The target is a DUF1871 domain-containing protein from Pelosinus sp. IPA-1, or possibly one domain of it.

Target sequence: MNSIKLIINEWDPIDLLLHAPEDEYAFEIKEIKKLLNDNINLENLSEGIYEIFKLNFGDIFKKSKSDCILIAEKILFINK

Starting binder, a 70-residue miniprotein: SKEEVKNQLKEVKDEMAKDLKNASEATIERAKSLKQRLKDLLDDDASLEERRMVHMVAVLLRDVDEAKAQ

The target's site combines a hydrophobic surface (Ile14, Leu16, Phe27, Leu55, Phe57, Ile60) with many acidic residues (Asp15, Asp23, Glu24, Glu28, Glu31), while His19, Lys30 and Asn56 offer further polar partners. The binder meets it mainly with helix 3, helped by helix 2 and the loop between them. All structures and binding effects described here are computed predictions, not measurements.

## Mutant 1: H55V+D65T+E66Y

Binder His55 hydrogen-bonds to target Glu28 and lies against Phe27, Asn56 and Phe57. Binder Asp65 bonds to target His19, and Glu66 sits near the target's similarly charged Asp15. What happens when all three change?

Result: The modelled interaction gets much weaker. Tyr66 gains a hydrogen bond to Asp15, but Thr65 loses the one to His19, and Val55 retains only Phe57. Losing the histidine's network is a plausible cause, though the swaps cannot be separated.

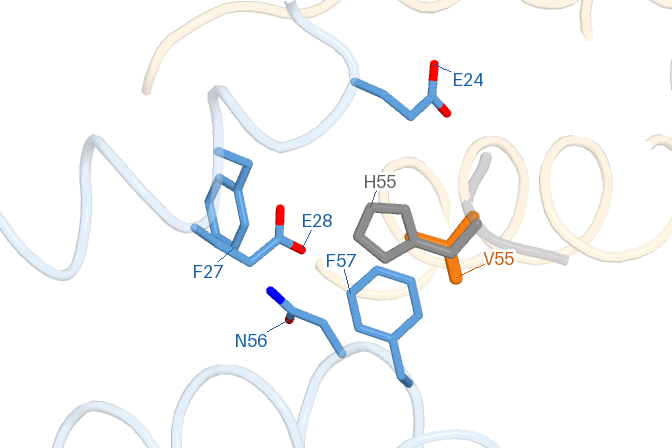
H55V beside target Phe27, Glu28, Asn56 and Phe57, with the old side chain gray, the new one orange and target residues blue. The close-ups each come from a single predicted structure, whose polar contacts are dashed; the text counts only contacts that most of the models share.

## Mutant 2: A58V

Binder Ala58 rests against target Leu16 and Glu24. How does a slightly larger hydrophobic side chain fare?

Result: The swap is predicted to be very harmful. Val58 keeps both partners, but binder His55 loses target Phe27 and binder Arg62 loses Leu16. The branched side chain probably crowds a close fit and displaces its neighbours.

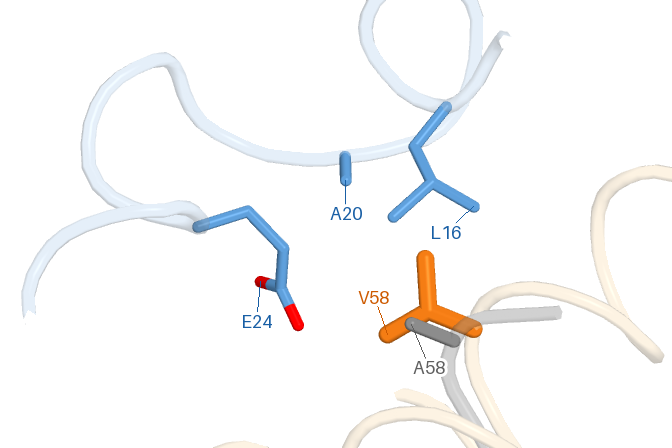
A58V with target Leu16, Ala20 and Glu24.

## Mutant 3: A58K+R62K+D65Y

Binder Arg62 hydrogen-bonds to the backbone of target Ile14 and touches Leu16 and His19, partners it shares with binder Ala58 and Asp65 respectively. What do two lysines and a tyrosine do here?

Result: This is expected to be a far weaker binder. No reliable bound arrangement emerges, so there are no contacts to interpret, but lysine may be too large for position 58.

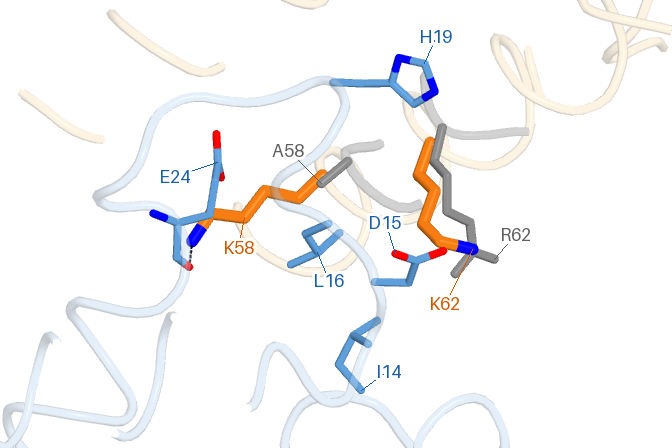
R62K and A58K with target Ile14, Leu16, His19 and Glu24.

## Mutant 4: A46E

Ala46, in the binder's loop, only grazes target Phe27. Does a glutamate here matter?

Result: It is predicted to impair binding. Glu46 finds no lasting partner. Extra negative charge near an acidic site may be unfavorable, although no specific contact shows this.

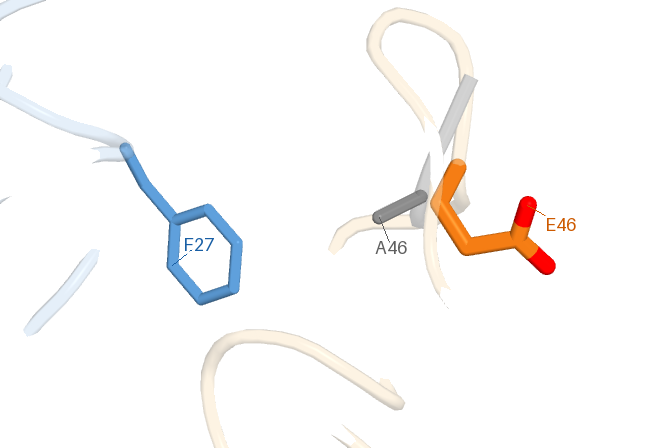
A46E near target Phe27.

## Mutant 5: K39I

Lys39, on binder helix 2, forms salt bridges with target Asp23 and Glu24 and bonds to the Asp23 backbone. What follows from making it hydrophobic?

Result: The swap is predicted to be harmless, with about the same outcome, and is not kept. Ile39 makes no stable contact. Perhaps the lysine's charge pairs only just repay the cost of shedding water.

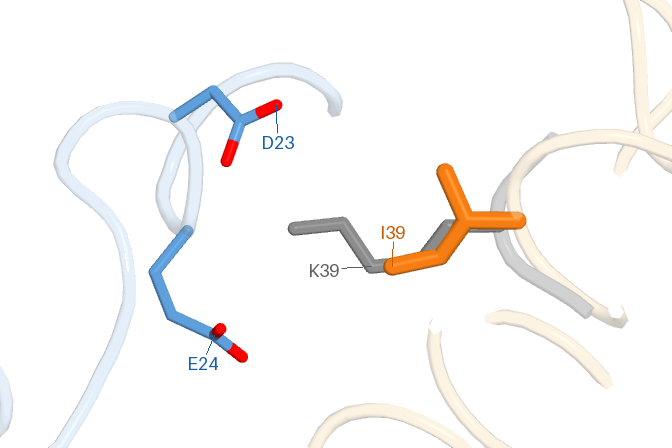
K39I with target Asp23 and Glu24.

## Mutant 6: K35A+K39R+D65Y

Binder Lys35 and Lys39 both pair with target Glu24, while binder Asp65 bonds to target His19. How does a single arginine compare with two lysines, with tyrosine at 65?

Result: The combination is predicted to improve binding and becomes the working design. Ala35 leaves the interface, Arg39 pairs with Glu24, and Tyr65 lies against His19. Binder His55 gains a hydrogen bond to Glu24 and Val59 reaches target Leu16, though His55 loses target Asn56 and Arg62 loses His19. Reorganized bonding around Glu24 and an aromatic partner for His19 may both help, but no swap can be credited alone.

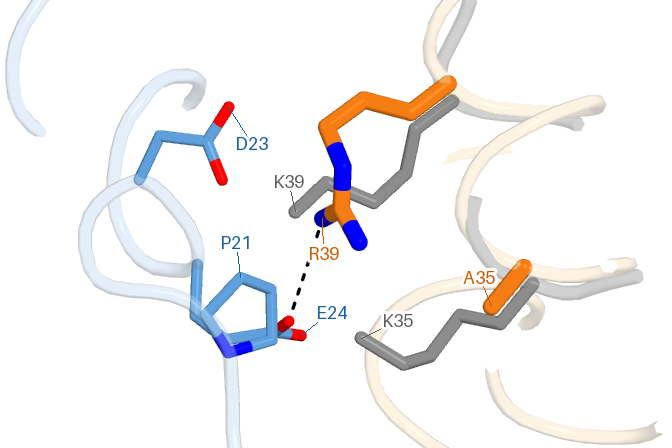
K39R and K35A with target Pro21, Asp23 and Glu24.

## Mutant 7: L42F+A46F+L48Y

Binder Leu42 touches target Phe27, Ala46 skims it, and Leu48 meets target Leu55. Do aromatic rings suit these positions?

Result: The modelled interaction gets weaker. Phe42 and Tyr48 merely keep the old partners, and Phe46 has none. Binder Arg51 trades its hydrogen bond with target Asn56 for a salt bridge with Glu31. The added bulk may shift the fit without adding useful packing.

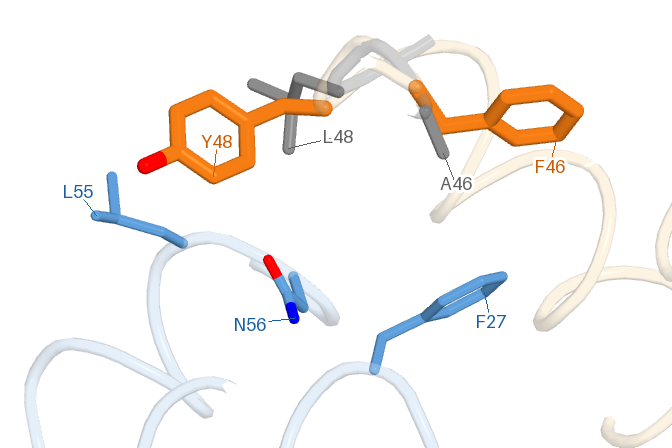
L48Y and A46F with target Phe27, Leu55 and Asn56.

## Mutant 8: R51Y+H55M+A58V

Binder Arg51 contacts target Phe27 and Asn56, His55 bonds to target Glu24 and Glu28, and Ala58 sits against target Leu16 and Glu24. What if this stretch becomes more hydrophobic?

Result: Binding is predicted to be severely impaired, and the binder's placement becomes uncertain. Methionine cannot replace the histidine's hydrogen bonds, and Val58 is already unfavorable alone, so both probably contribute.

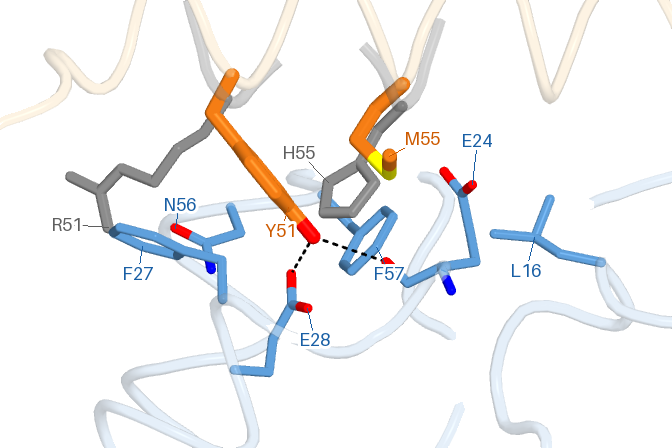
H55M and R51Y with target Glu24, Phe27, Glu28 and Asn56.

## Mutant 9: R51K

Binder Arg51 lies on target Phe27 and hydrogen-bonds to Asn56. Does it matter which side chain carries the positive charge?

Result: Lysine is predicted to be helpful and joins the working design. Lys51 keeps both contacts, adds packing against Asn56 and forms a salt bridge with target Glu31, while binder Arg39 gains Phe27. The more compact lysine seems able to satisfy Glu31 and Asn56 together in this setting.

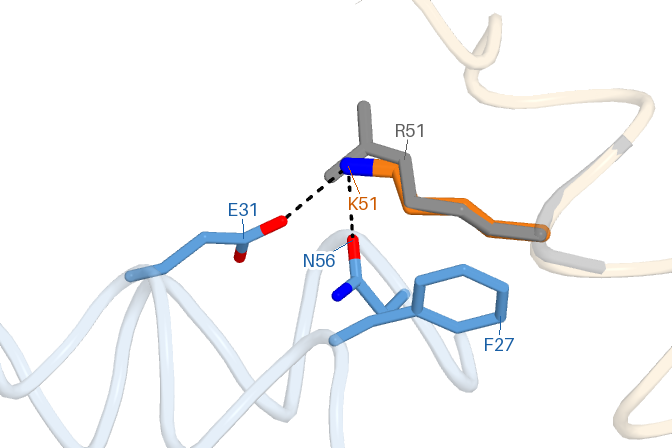
R51K with target Phe27, Glu31 and Asn56.

## Mutant 10: R39K+L48A+R62Q

Binder Arg39 now engages target Asp23, Glu24 and Phe27. Binder Leu48 covers target Leu55, and Arg62 reaches target Ile14 and Leu16. What comes of shortening all three?

Result: A much weaker binder is expected, with no dependable bound structure. The likely cost is reduced packing and hydrogen bonding at three separate points.

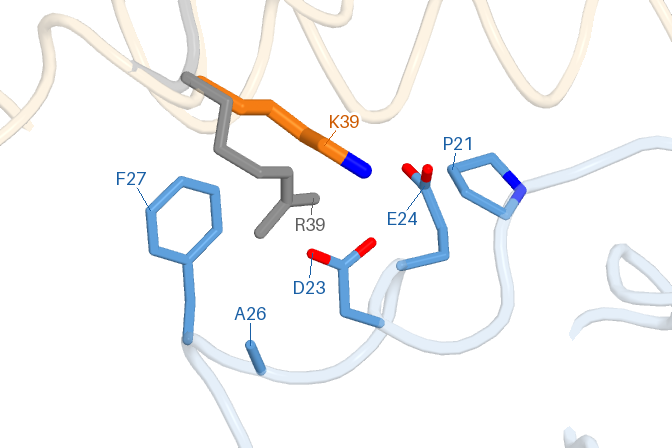
R39K, laid onto the earlier design's pose, with target Asp23, Glu24 and Phe27.

## Mutant 11: R52H+A58R+L61F

Binder Arg52 bonds to the backbone of target Leu55, Ala58 adjoins target Leu16 and Glu24, and Leu61 brushes target His19. What happens with the arginine moved to 58 and rings at 52 and 61?

Result: These swaps are predicted to be very harmful. The complex cannot be modelled with confidence. Arginine's bulk at 58 may outweigh any attraction to Glu24, and losing Arg52 could add to the cost.

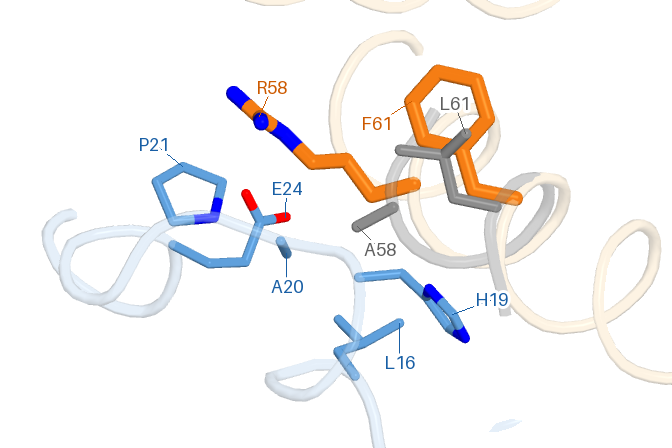
A58R and L61F with target Leu16, His19 and Glu24.

## Mutant 12: R52L

Binder Arg52 has that one hydrogen bond to the target's Leu55 backbone. How does leucine compare?

Result: The modelled interaction gets far weaker. Leu52 touches target Asn56, but its side chain cannot donate a hydrogen bond, and binder Lys51 loses its hold on Asn56. Arg52 thus appears to anchor this end of the helix and help position its neighbour.

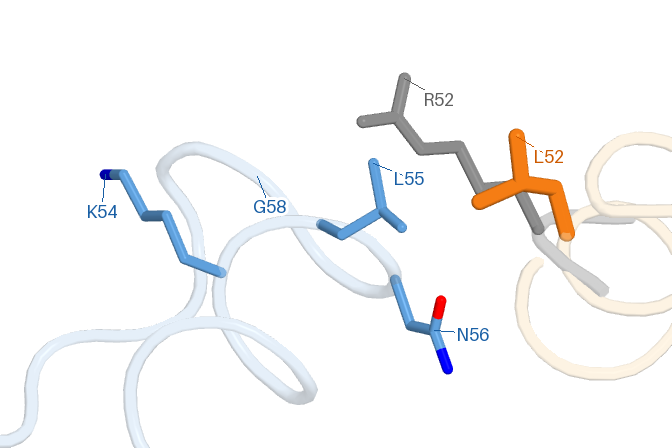
R52L with target Lys54, Leu55, Asn56 and Gly58.

## Mutant 13: K51Q+A58V+L61Y

Binder Lys51 links target Phe27, Glu31 and Asn56, Ala58 meets target Leu16 and Glu24, and Leu61 hardly reaches target His19. What is the balance of less charge and more bulk?

Result: The mutant is predicted to impair binding greatly. Tyr61 gains His19 and binder Met56 gains target Phe57 and Ile60, but Gln51 keeps only Phe27 and binder Arg39 loses its backbone bonds. Val58 keeps its partners, though it may again crowd them. The extra packing apparently cannot make up for the lost polar contacts.

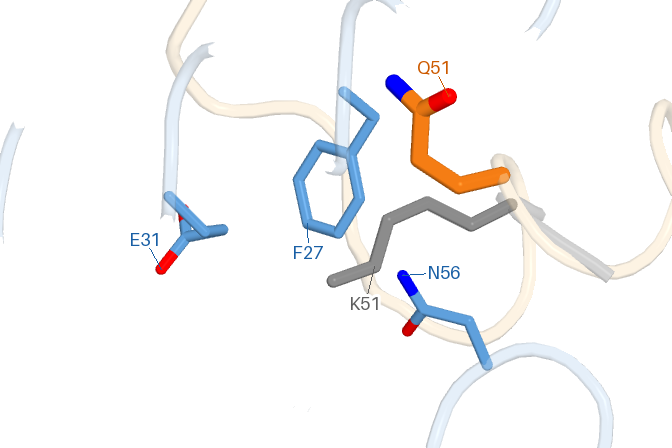
K51Q with target Phe27, Glu31 and Asn56.

## Mutant 14: D44N+R52H+V59Q

Binder Asp44 pairs with target Lys30, Arg52 bonds to the target backbone, and Val59 touches target Leu16 and Ile60. Do largely neutral polar residues suit these places?

Result: This is expected to be a much weaker binder, and it settles in no convincing position. Removing a charge pair, shortening a hydrogen-bond donor and placing an amide against hydrophobic residues could each contribute.

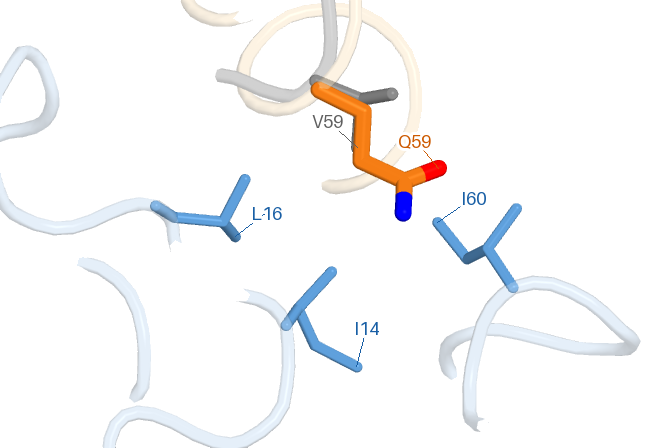
V59Q, laid onto the earlier design's pose, with target Ile14, Leu16 and Ile60.

## Mutant 15: H55R

Binder His55 bonds to target Glu24 and Glu28 while touching Phe27 and Phe57. What does a full positive charge do here?

Result: Arginine is predicted to be very harmful. It forms salt bridges with both glutamates and keeps Phe57, but loses Phe27. It also bonds to the Glu24 backbone, while binder Arg39 loses that bond and its packing against Glu24 and Phe27. The compact ring's fit seems to matter more than matching charge.

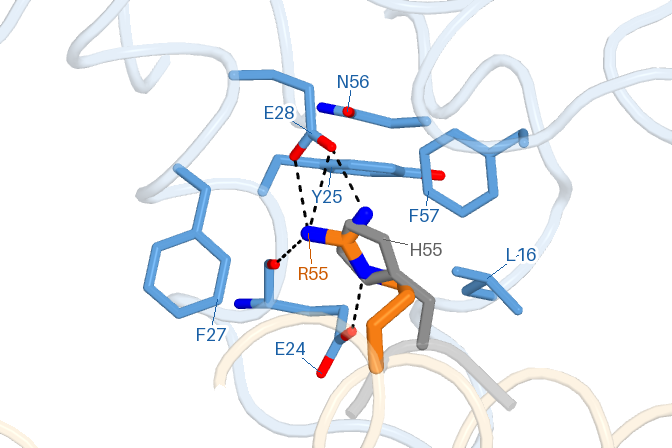
H55R with target Glu24, Phe27, Glu28 and Phe57.

## Mutant 16: L42D+L48T+H55V

Binder Leu42 and His55 both contact target Phe27, and Leu48 rests on target Leu55. What if the leucines turn polar and the histidine hydrophobic?

Result: The modelled interaction weakens sharply, leaving no trustworthy placement. Aspartate is probably a poor partner for Phe27, and valine cannot hydrogen-bond to the target's glutamates.

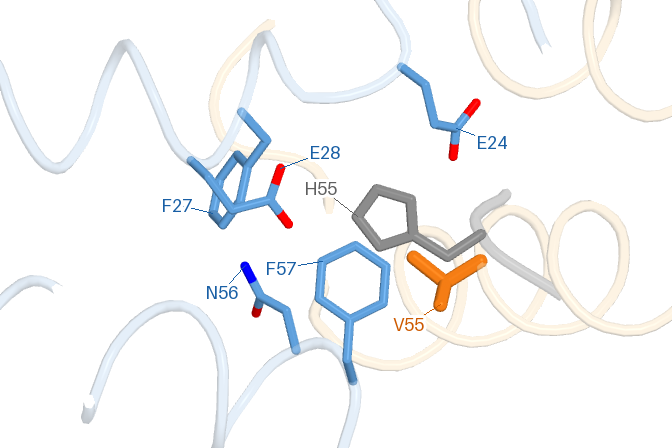
H55V with target Glu24, Phe27, Glu28 and Phe57.

## Mutant 17: R39L+L42T+L48A

Binder Arg39 holds target Asp23 and Glu24 and shares Phe27 with binder Leu42, while Leu48 meets target Leu55. How do smaller residues perform?

Result: They are predicted to impair binding severely. Leu39 touches only Asp23, Thr42 scarcely reaches Phe27, and Ala48 loses Leu55. New polar contacts appear nearby, but binder Asp40 also approaches the like-charged Asp23. Lost hydrophobic cover and the missing arginine bonds probably dominate.

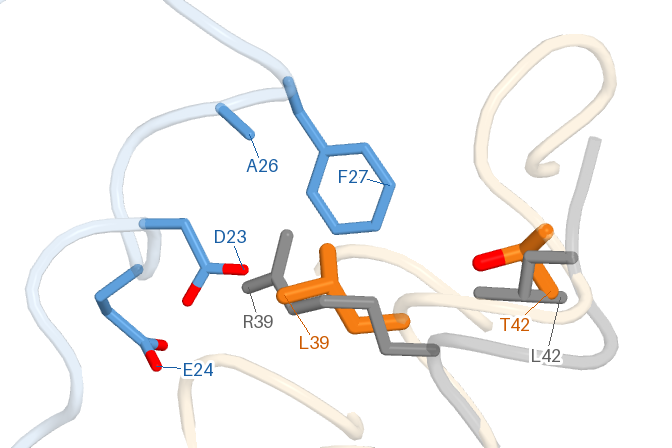
R39L and L42T with target Asp23, Glu24 and Phe27.

## Mutant 18: K32G

Lys32, on binder helix 2, makes only glancing contact with target His19. What does removing its side chain do?

Result: The swap is predicted to be harmful. Gly32 has no steady partner, binder Lys51 loses its bond to target Asn56, and binder Val59 loses target Leu16. Glycine may loosen the helix and so disturb distant contacts.

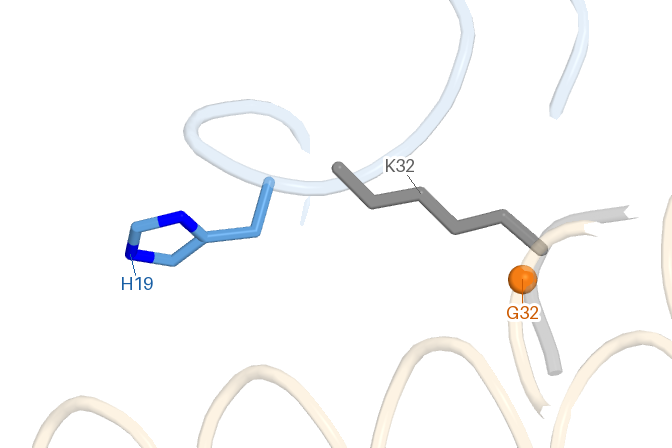
K32G near target His19.

## Mutant 19: Y65W

Binder Tyr65 lies against target His19. How does a larger ring system fare?

Result: A weaker binder is expected. Trp65 still meets His19, but binder Lys51 loses its bond to target Asn56 and binder Val59 loses target Leu16. The bigger ring may nudge helix 3, though the local contact does not explain the outcome.

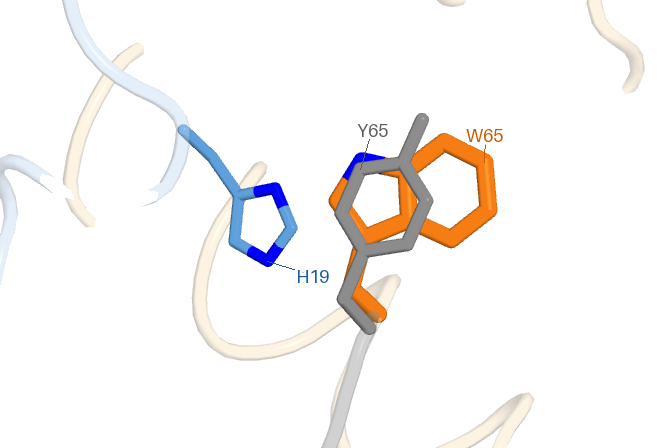
Y65W with target His19.

## What the target wants

The best design is mutant 9, which carries K35A+K39R+R51K+D65Y and is predicted to bind far more strongly than the start, with a confidently modelled interface.

Final sequence: SKEEVKNQLKEVKDEMAKDLKNASEATIERAKSLAQRLRDLLDDDASLEEKRMVHMVAVLLRDVYEAKAQ

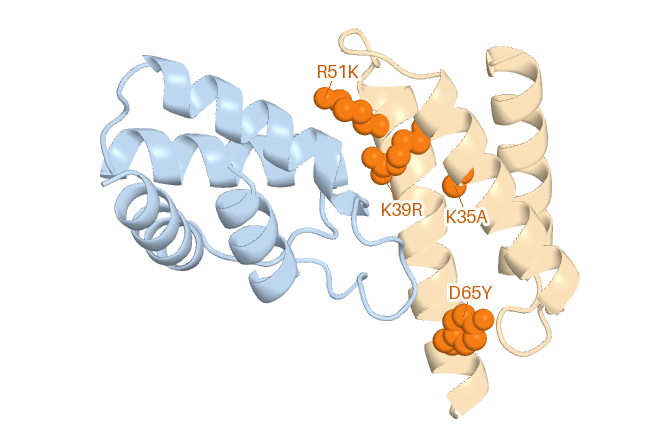
The final complex, with the target pale blue, the binder pale orange and side chains that differ from the start as orange spheres.

The predictions favor a closely fitted helix 3. At its centre, histidine at binder position 55 bonds to target Glu24 and Glu28 while touching both phenylalanines, and a small alanine at 58 allows a close approach. Lysine at 51 serves target Glu31 and Asn56, and arginine at 52 reaches the Leu55 backbone. Single swaps support each of these choices, as well as tyrosine over tryptophan at 65.

With less certainty, since the evidence comes from combined swaps, the predictions favor arginines at 39 and 62 for bonds to the target backbone, aspartate at 44 for target Lys30, and medium-sized hydrophobic residues at 42, 48 and 59. They disfavor bulk at 58, arginine at 55 despite the acidic surroundings, leucine at 52, glutamate at 46 and glycine at 32. Positive charge appears to suit this target only where the side chain also fits and leaves its neighbours' contacts intact.